Client: My target is a deazaflavin-dependent oxidoreductase of the nitroreductase family from Saccharomonospora viridis: MKRRLYGGGRPRAFMRMLNRCDAWHYTSGILVPRHAATLTVVGRHTGRLIFVPVVVTEYNGRCFLVSMLGSEANWVRNIRAAHGHAVLHRHGRHVNVVLTEIPVEQRAPILRRYLDIAPGARPHIPVDRRAPLARFAAIAHRYPVFRID

My starting design is a 75-residue minibinder: SEDEEQISILKERAYKIAEVVAFMPTAKFPDKAEELQEKINDVLSGEYEDLDEALEDYEDMMDAAEELLEAIKNQ

Modelled complex:
């Protein structure tokens, strides 16, 4: 256990790590939009908390999460096992939420909006973000969408 | 305590890294993205007694974060 220096300053190791983090953010060049959040769900096998970076998609006054990896995504399996119960960390706040899976027929406009705001998802979904809704409807069954309640 | 406050700061920084990762183009580097996600989970779920324990997990997280970013930038 390291001893702290008298005088009340922060340890050098702590400050070096914060500077390293700042440099990483600067180098990434990514401006984090208001849509970013972290989803917390109980692991279905371990019972431990799992933290997942997610993009909150706003559409028609409601908020949604999209699985760009489909139903095989670990967080989707965990959410289904937890009956939708999770915690969302957004804008510095933790909020208890219930994720309700929406029917395939309602997914297309949300999927298109999701691609517009989440550039990292574009390689995973085989439809251009400017395509007509019919193209999204054709592949919607592959991508679960959850409403945040 | 001062350690408790510093650990809280490290966890808030881990949330900020997770936010950036959500927007990163990780499709070509799924193993590196998974490794970083595991290290983020370690930091956020950790119940640390002192700052040194948190800094060890945080360093592993930053190693993974830097490897992912380098891979993306060099493609």
């Amino acid at each position: 256990m390291k001893r702290r220096l008298y005088g009340g300053g922060r340890p050098r190791a702590f400050m070096r790590m914060l500077n390293r983090c700042d440099a990483w953010h600067y180098t990434s060049g990514i401006l984090v939009p208001r849509h970013a959040a972290t989803l917390t769900v109980v692991g279905r096998h371990t019972g431990r908390l799992i933290f997942v970076p997610v993009v909150v998609t706003e559409y028609n006054g409601r908020c949604f999460l999209v699985s760009m990896l489909g139903s095989e995504a670990n967080w989707v399996r965990n959410i289904r096992a937890a009956h939708g119960h999770a915690v969302l960390h957004r804008h510095g706040r933790h909020v208890n939420v219930v994720l309700t899976e929406i029917p395939v027929e309602q997914r297309a406009p949300i999927l298109r909006r999701y691609l517009d705001i989440a550039p990292g998802a574009r390689p995973h979904i085989p439809v251009d973000r400017r395509a007509p809704l019919a193209r999204f409807a054709a592949i919607a069954h592959r991508y679960p969408v959850f409403r945040i309640d | 305590s001062e350690d408790e406050e510093q650990i809280s700061i490290l966890k808030e920084r881990a949330y900020k890294i997770a936010e950036v990762v959500a927007f990163m183009p990780t499709a070509k580097f799924p193993d590196k993205a998974e490794e970083l996600q595991e290290k983020i989970n370690d930091v956020l779920s950790g119940e640390y007694e002192d700052l040194d324990e948190a800094l060890e997990d945080y360093e592993d997280m930053m190693d993974a974060a830097e490897e992912l970013l380098e891979a993306i930038k060099n493609q």

Where does it sit?

Consultant: Binder helices 1 and 3 lie against a helical stretch of the target carrying F14, M17, R20 and W24. Helix 1 also reaches the target's strands around T38 and F51, where helix 2 joins it. All structures and binding effects here are computed and would need confirming by experiment.

Client: Compared with the start, does the I9V and Q37W mutant have improved binding?

Consultant: No, predicted binding declines. Valine keeps the helix 1 contacts with target F14 and L18. Tryptophan gives up glutamine's hydrogen bond to the target F51 backbone and finds no stable partner, which seems the likelier cost. The start remains our working design.

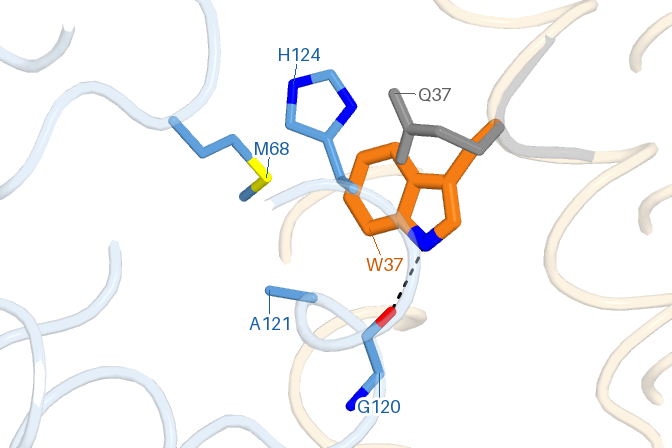
Q37W near target M68 and H124, with the old binder laid onto the new pose, the old side chain gray, the new one orange and target residues blue. The close-ups each come from a single predicted structure, whose polar contacts are dashed; the text counts only contacts that most of the models share.

Client: If we make Q6L and A27G, do we lose affinity?

Consultant: No, predicted affinity is kept. Leucine rests on target F14 just as glutamine does. In the binder's loop, glycine loses alanine's packing against target P123 and only grazes H124. A tie leaves the working design unchanged.

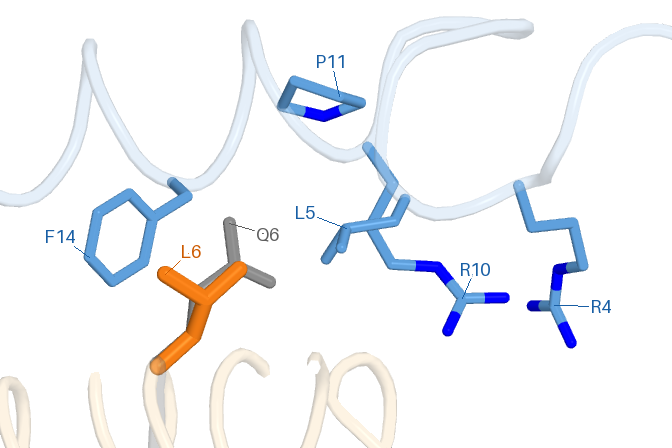
Q6L beside target R10, P11 and F14.

Client: Is binding preserved, improved or reduced following D3E and D52N?

Consultant: Preserved, in the prediction. Neither aspartate has a steady contact in the working design. The longer glutamate forms a salt bridge with target R10, which asparagine merely brushes, for no net gain.

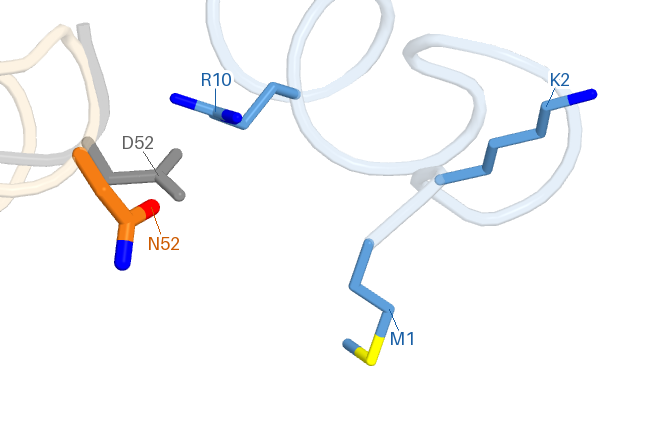
D52N with target M1, K2 and R10.

Client: L10Y with Y15I: good idea or bad for binding?

Consultant: Neither, really. Modelled binding holds steady. Binder position 10 lets go of target F14, and position 15 leaves target T38, F51, H89 and H94. The pose shifts, and binder Q37 loses its hydrogen bond too. The contacts don't explain why so much loss is tolerated.

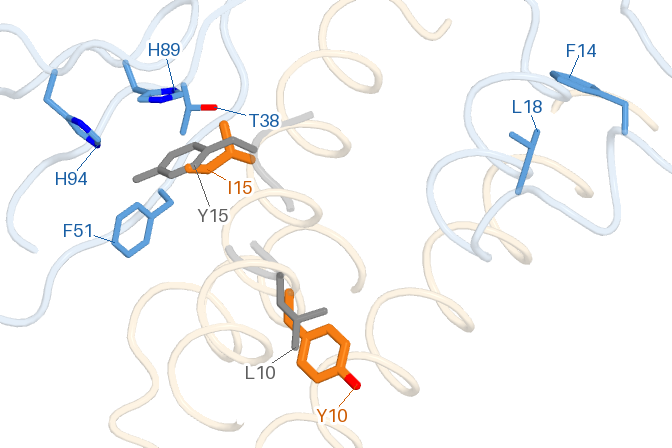
Y15I and L10Y with target F14, T38, F51 and H89.

Client: Say what E2Q and L51V do to the interaction.

Consultant: Nothing notable; it is predicted to hold. Binder position 2 has no lasting contact either way. In helix 3, leucine lies against target F14, while the shorter valine only skims F14 and R10, suggesting that this packing is dispensable.

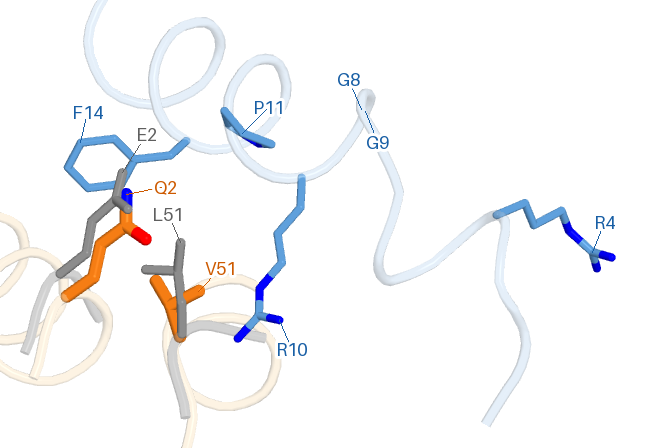
L51V and E2Q with target R4, R10 and F14.

Client: Is the E12Q and V20W mutant a stronger binder than the working design, or a weaker one?

Consultant: A weaker one, as modelled. Binder position 12 loses just a faint touch on target H89. Valine sits among target W24, I30 and V32, whereas tryptophan leaves V32 and reaches C21 and H25. The large ring may suit this hydrophobic patch less well, though the edits aren't separated.

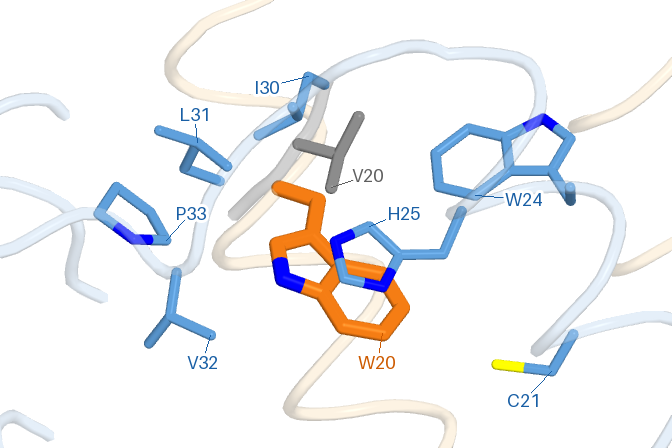
V20W among target C21, W24, H25 and I30.

Client: Does Y15H with M62E improve on the working design?

Consultant: No, predicted binding declines sharply, and no reliable pose emerges. In the working design, tyrosine covers target T38, F51, H89 and H94, and methionine lies against target R20, C21 and W24. Burying a charge in place of methionine could be costly, but the histidine may also contribute.

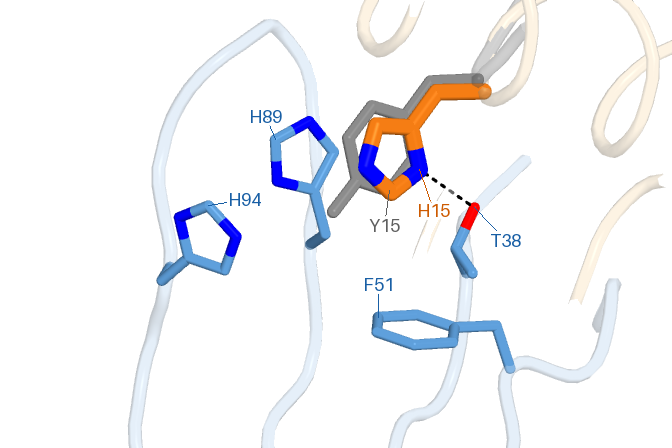
Y15H with target T38, F51, H89 and H94.

Client: Do D63R and L69I cost us affinity?

Consultant: No, computed affinity is kept. Reversing the charge removes a salt bridge to target R20, but binder E59 forms one instead, which may compensate. Isoleucine retains leucine's contacts with target W24, T27 and S28.

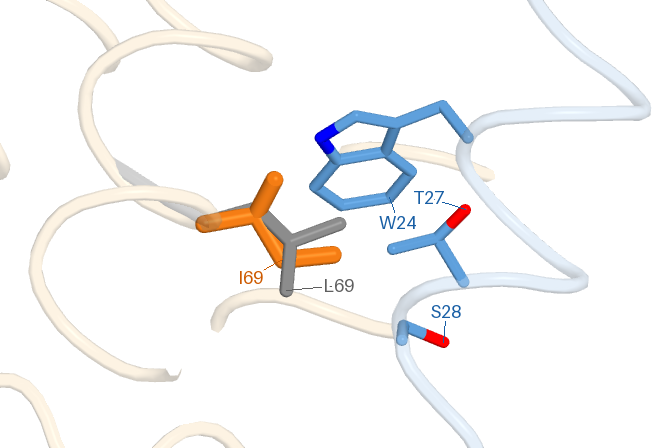
L69I beside target W24, T27 and S28.

Client: After K16N and I17M, is binding preserved, improved or reduced?

Consultant: It is predicted to be preserved. Lysine barely reaches target H25, while asparagine hydrogen-bonds to the target P53 backbone. Methionine keeps isoleucine's contact with target W24 but loses C21. The binder also shifts, taking its Y15 off target T38 and H89, so gains and losses may cancel.

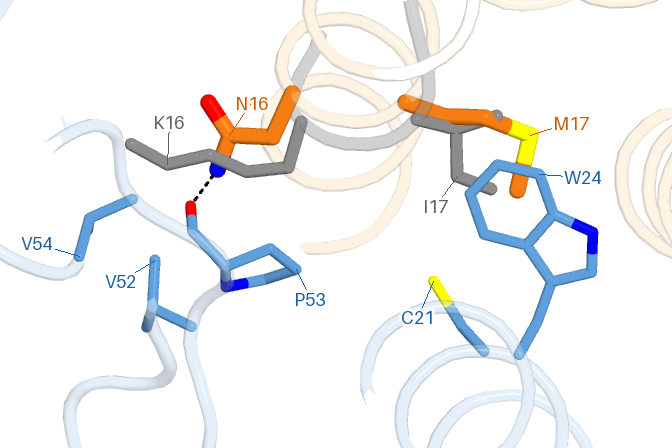
I17M and K16N near target C21, W24 and P53, with the old binder laid onto the new pose.

Client: A27V plus A65R: good idea or bad?

Consultant: Bad idea; predicted binding drops steeply, with no trustworthy pose. Binder A27 normally meets target P123 and H124, and binder A65 sits against target W24, hydrogen-bonding to it through the backbone. Such a close approach may leave no room for arginine, though valine could share the blame.

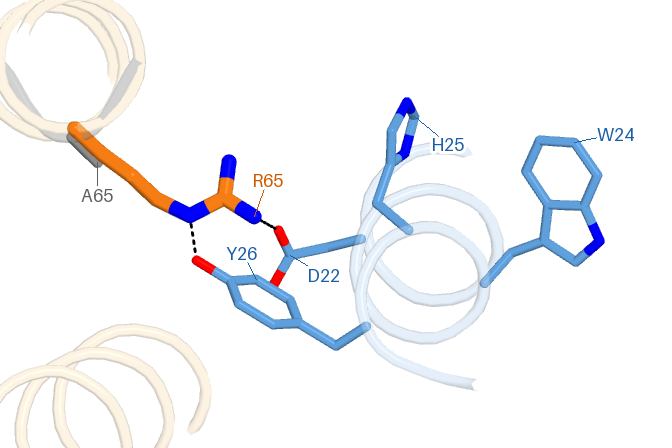
A65R with target D22, W24 and H25.

Client: What do I17V and S45I do to the interaction?

Consultant: Nothing notable; the modelled interaction holds. The smaller valine stays on target W24 but loses C21, while isoleucine turns serine's glancing contact with target F51 into packing. The working design is still the start.

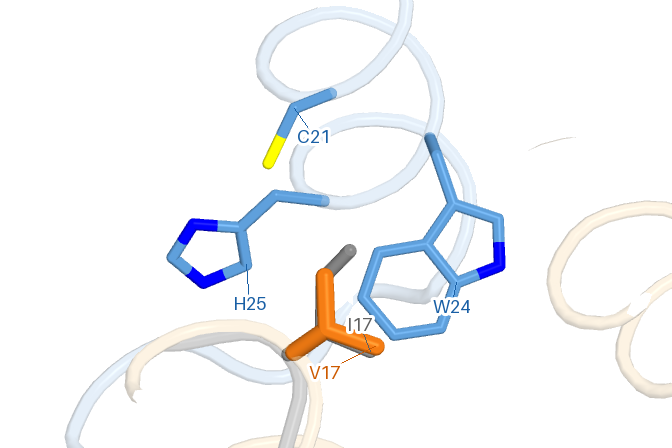
I17V beside target C21, W24 and H25.

Client: Which describes the A18S and I40L mutant, stronger or weaker?

Consultant: A much stronger binder, by prediction. Alanine only brushes target T38 and P53, whereas serine adds a hydroxyl and hydrogen-bonds to T38. Leucine brings binder position 40 into light contact with target P53. A small polar partner for threonine plausibly explains the gain, but neither edit appears alone. Both enter the working design.

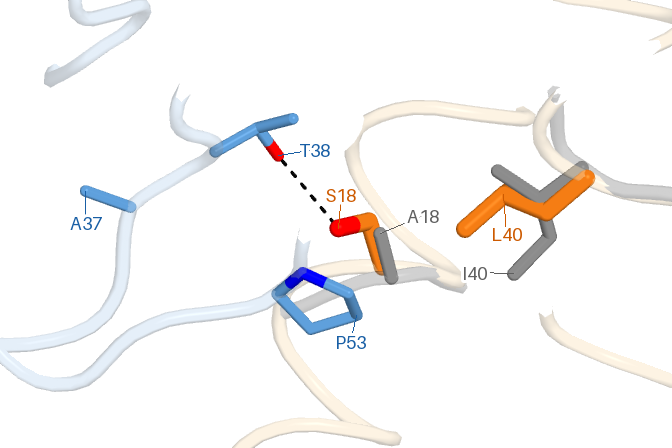
A18S and I40L with target A37, T38 and P53.

Client: Against that new working design, do A27Q and D52A improve binding?

Consultant: No, predicted binding declines. Glutamine keeps target H124 and trades P123 for M68. In this working design, binder D52 forms a salt bridge with target R10; alanine cannot, and just grazes target Y6. Either the lost charge pair or the bulkier loop residue could be responsible.

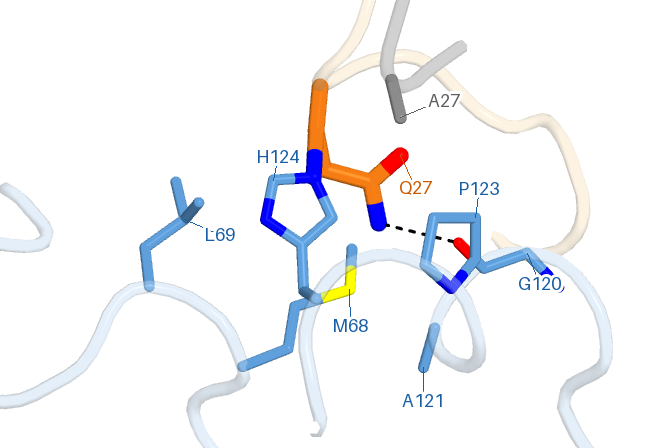
A27Q near target M68, P123 and H124.

Client: If we make Y15W and E19R, do we lose affinity?

Consultant: Yes, computed affinity falls a long way. Tryptophan keeps tyrosine's partners, and arginine keeps glutamate's contacts with target V32 and A36 while adding A37. Those contacts don't account for the fall; the larger ring or the reversed charge may fit poorly.

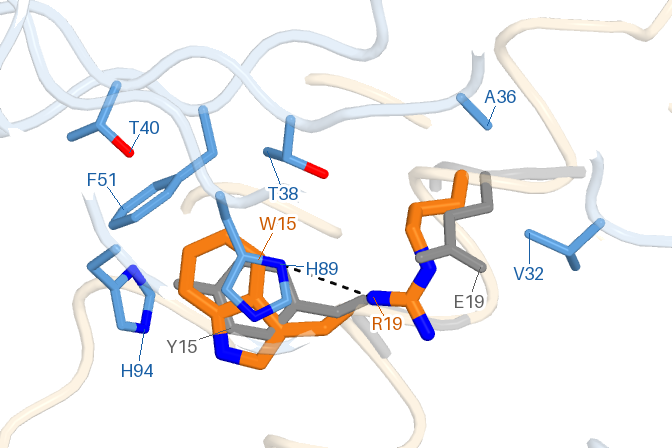
Y15W and E19R with target V32, A36, T38 and F51.

Client: Is binding preserved, improved or reduced with Y58G and M62L?

Consultant: Reduced, in the model. Tyrosine covers target M17 and C21, while glycine scarcely meets M17. Leucine keeps methionine's contacts with target R20 and C21 but exchanges W24 for M17. Lost packing may matter, and glycine may also destabilize helix 3.

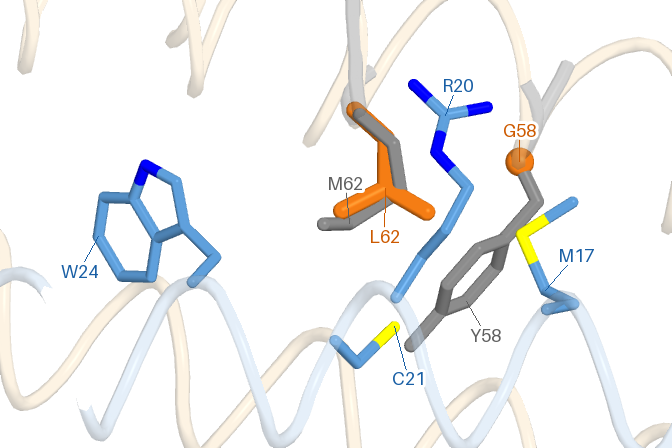
M62L and Y58G with target M17, R20, C21 and W24.

Client: Q6Y and N41I: good idea or bad for binding?

Consultant: Bad idea; expected binding drops heavily. Tyrosine keeps target F14 and adds R10 and P11. Isoleucine lies against target I50 and F51, but its side chain cannot replace asparagine's hydrogen bond to the F51 backbone. Leaving that strand without its polar partner may outweigh the added packing, although Q6Y could contribute.

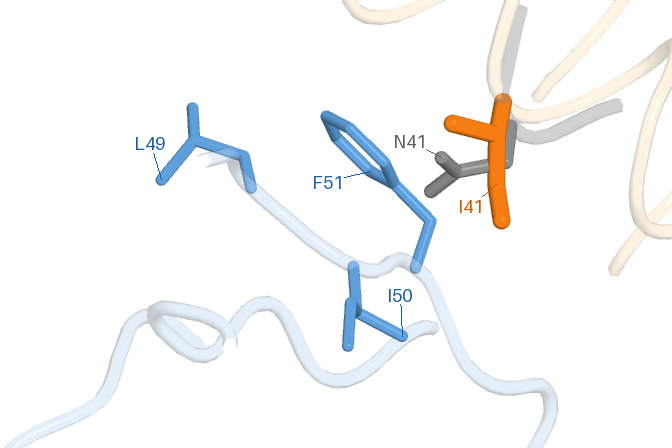
N41I beside target L49, I50 and F51.

Client: Tell me what D3E and Y15P do to the interaction.

Consultant: They are predicted to loosen it greatly. Here binder D3 has a salt bridge to target R10, which glutamate loses. Proline gives up tyrosine's packing, retaining only a trace of contact with target T38 and H89. Since the earlier Y15I mutant tolerates losing that packing, I suspect proline's distortion of helix 1.

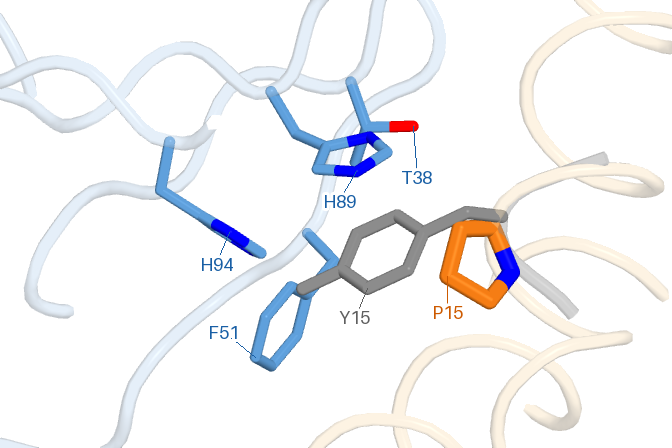
Y15P with target T38, F51, H89 and H94.

Client: Is the E2K and N41S mutant stronger or weaker than the working design?

Consultant: Stronger, as predicted, so both edits are carried forward. Binder position 2 has no steady contact before or after, and serine keeps asparagine's hydrogen bond to the target F51 backbone. Elsewhere, binder V21 gains target W24, and binder K28 replaces A27 against target P123. The shorter serine may let the binder settle differently, but an effect of the charge reversal can't be excluded.

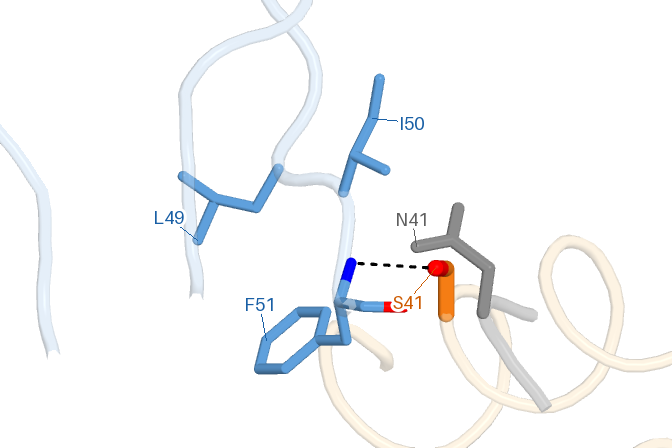
N41S beside target L49, I50 and F51.

Client: Which design comes out best overall?

Consultant: The one carrying E2K, A18S, I40L and N41S. It is predicted to bind far better than the start, with a confidently modelled interface: SKDEEQISILKERAYKISEVVAFMPTAKFPDKAEELQEKLSDVLSGEYEDLDEALEDYEDMMDAAEELLEAIKNQ

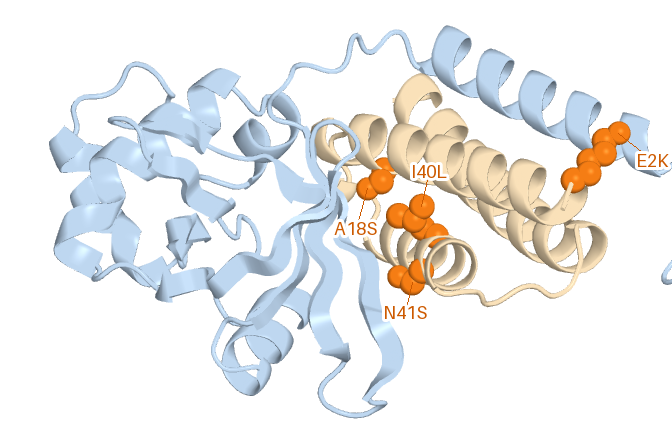
The whole final complex, with the target pale blue, the binder pale orange and side chains that differ from the start as orange spheres.

Client: So what does this target want from a binder?

Consultant: The predictions favor small hydrogen-bonding side chains facing its strands: binder S18 for target T38, and binder S41 for the target F51 backbone. Each arrives with a second edit, so their individual credit is inferred.

The favored interface is otherwise largely hydrophobic. Binder V20, M62, A65 and L69 surround target W24, binder Y58 covers target M17, and binder Y15 and F23 lie on the strands. Binder acids D52, D63 and E66 pair with target R10 or R20. Modest hydrophobic swaps appear tolerated at binder positions 17, 51 and 69.

With the same caution about paired edits, the predictions argue against bulk at binder positions 20 and 65, a charge at 62, arginine at 19, and proline or glycine within the contacting helices. They also disfavor hydrophobic replacements for the polar side chains at 37 and 41, which face a stretch of target backbone.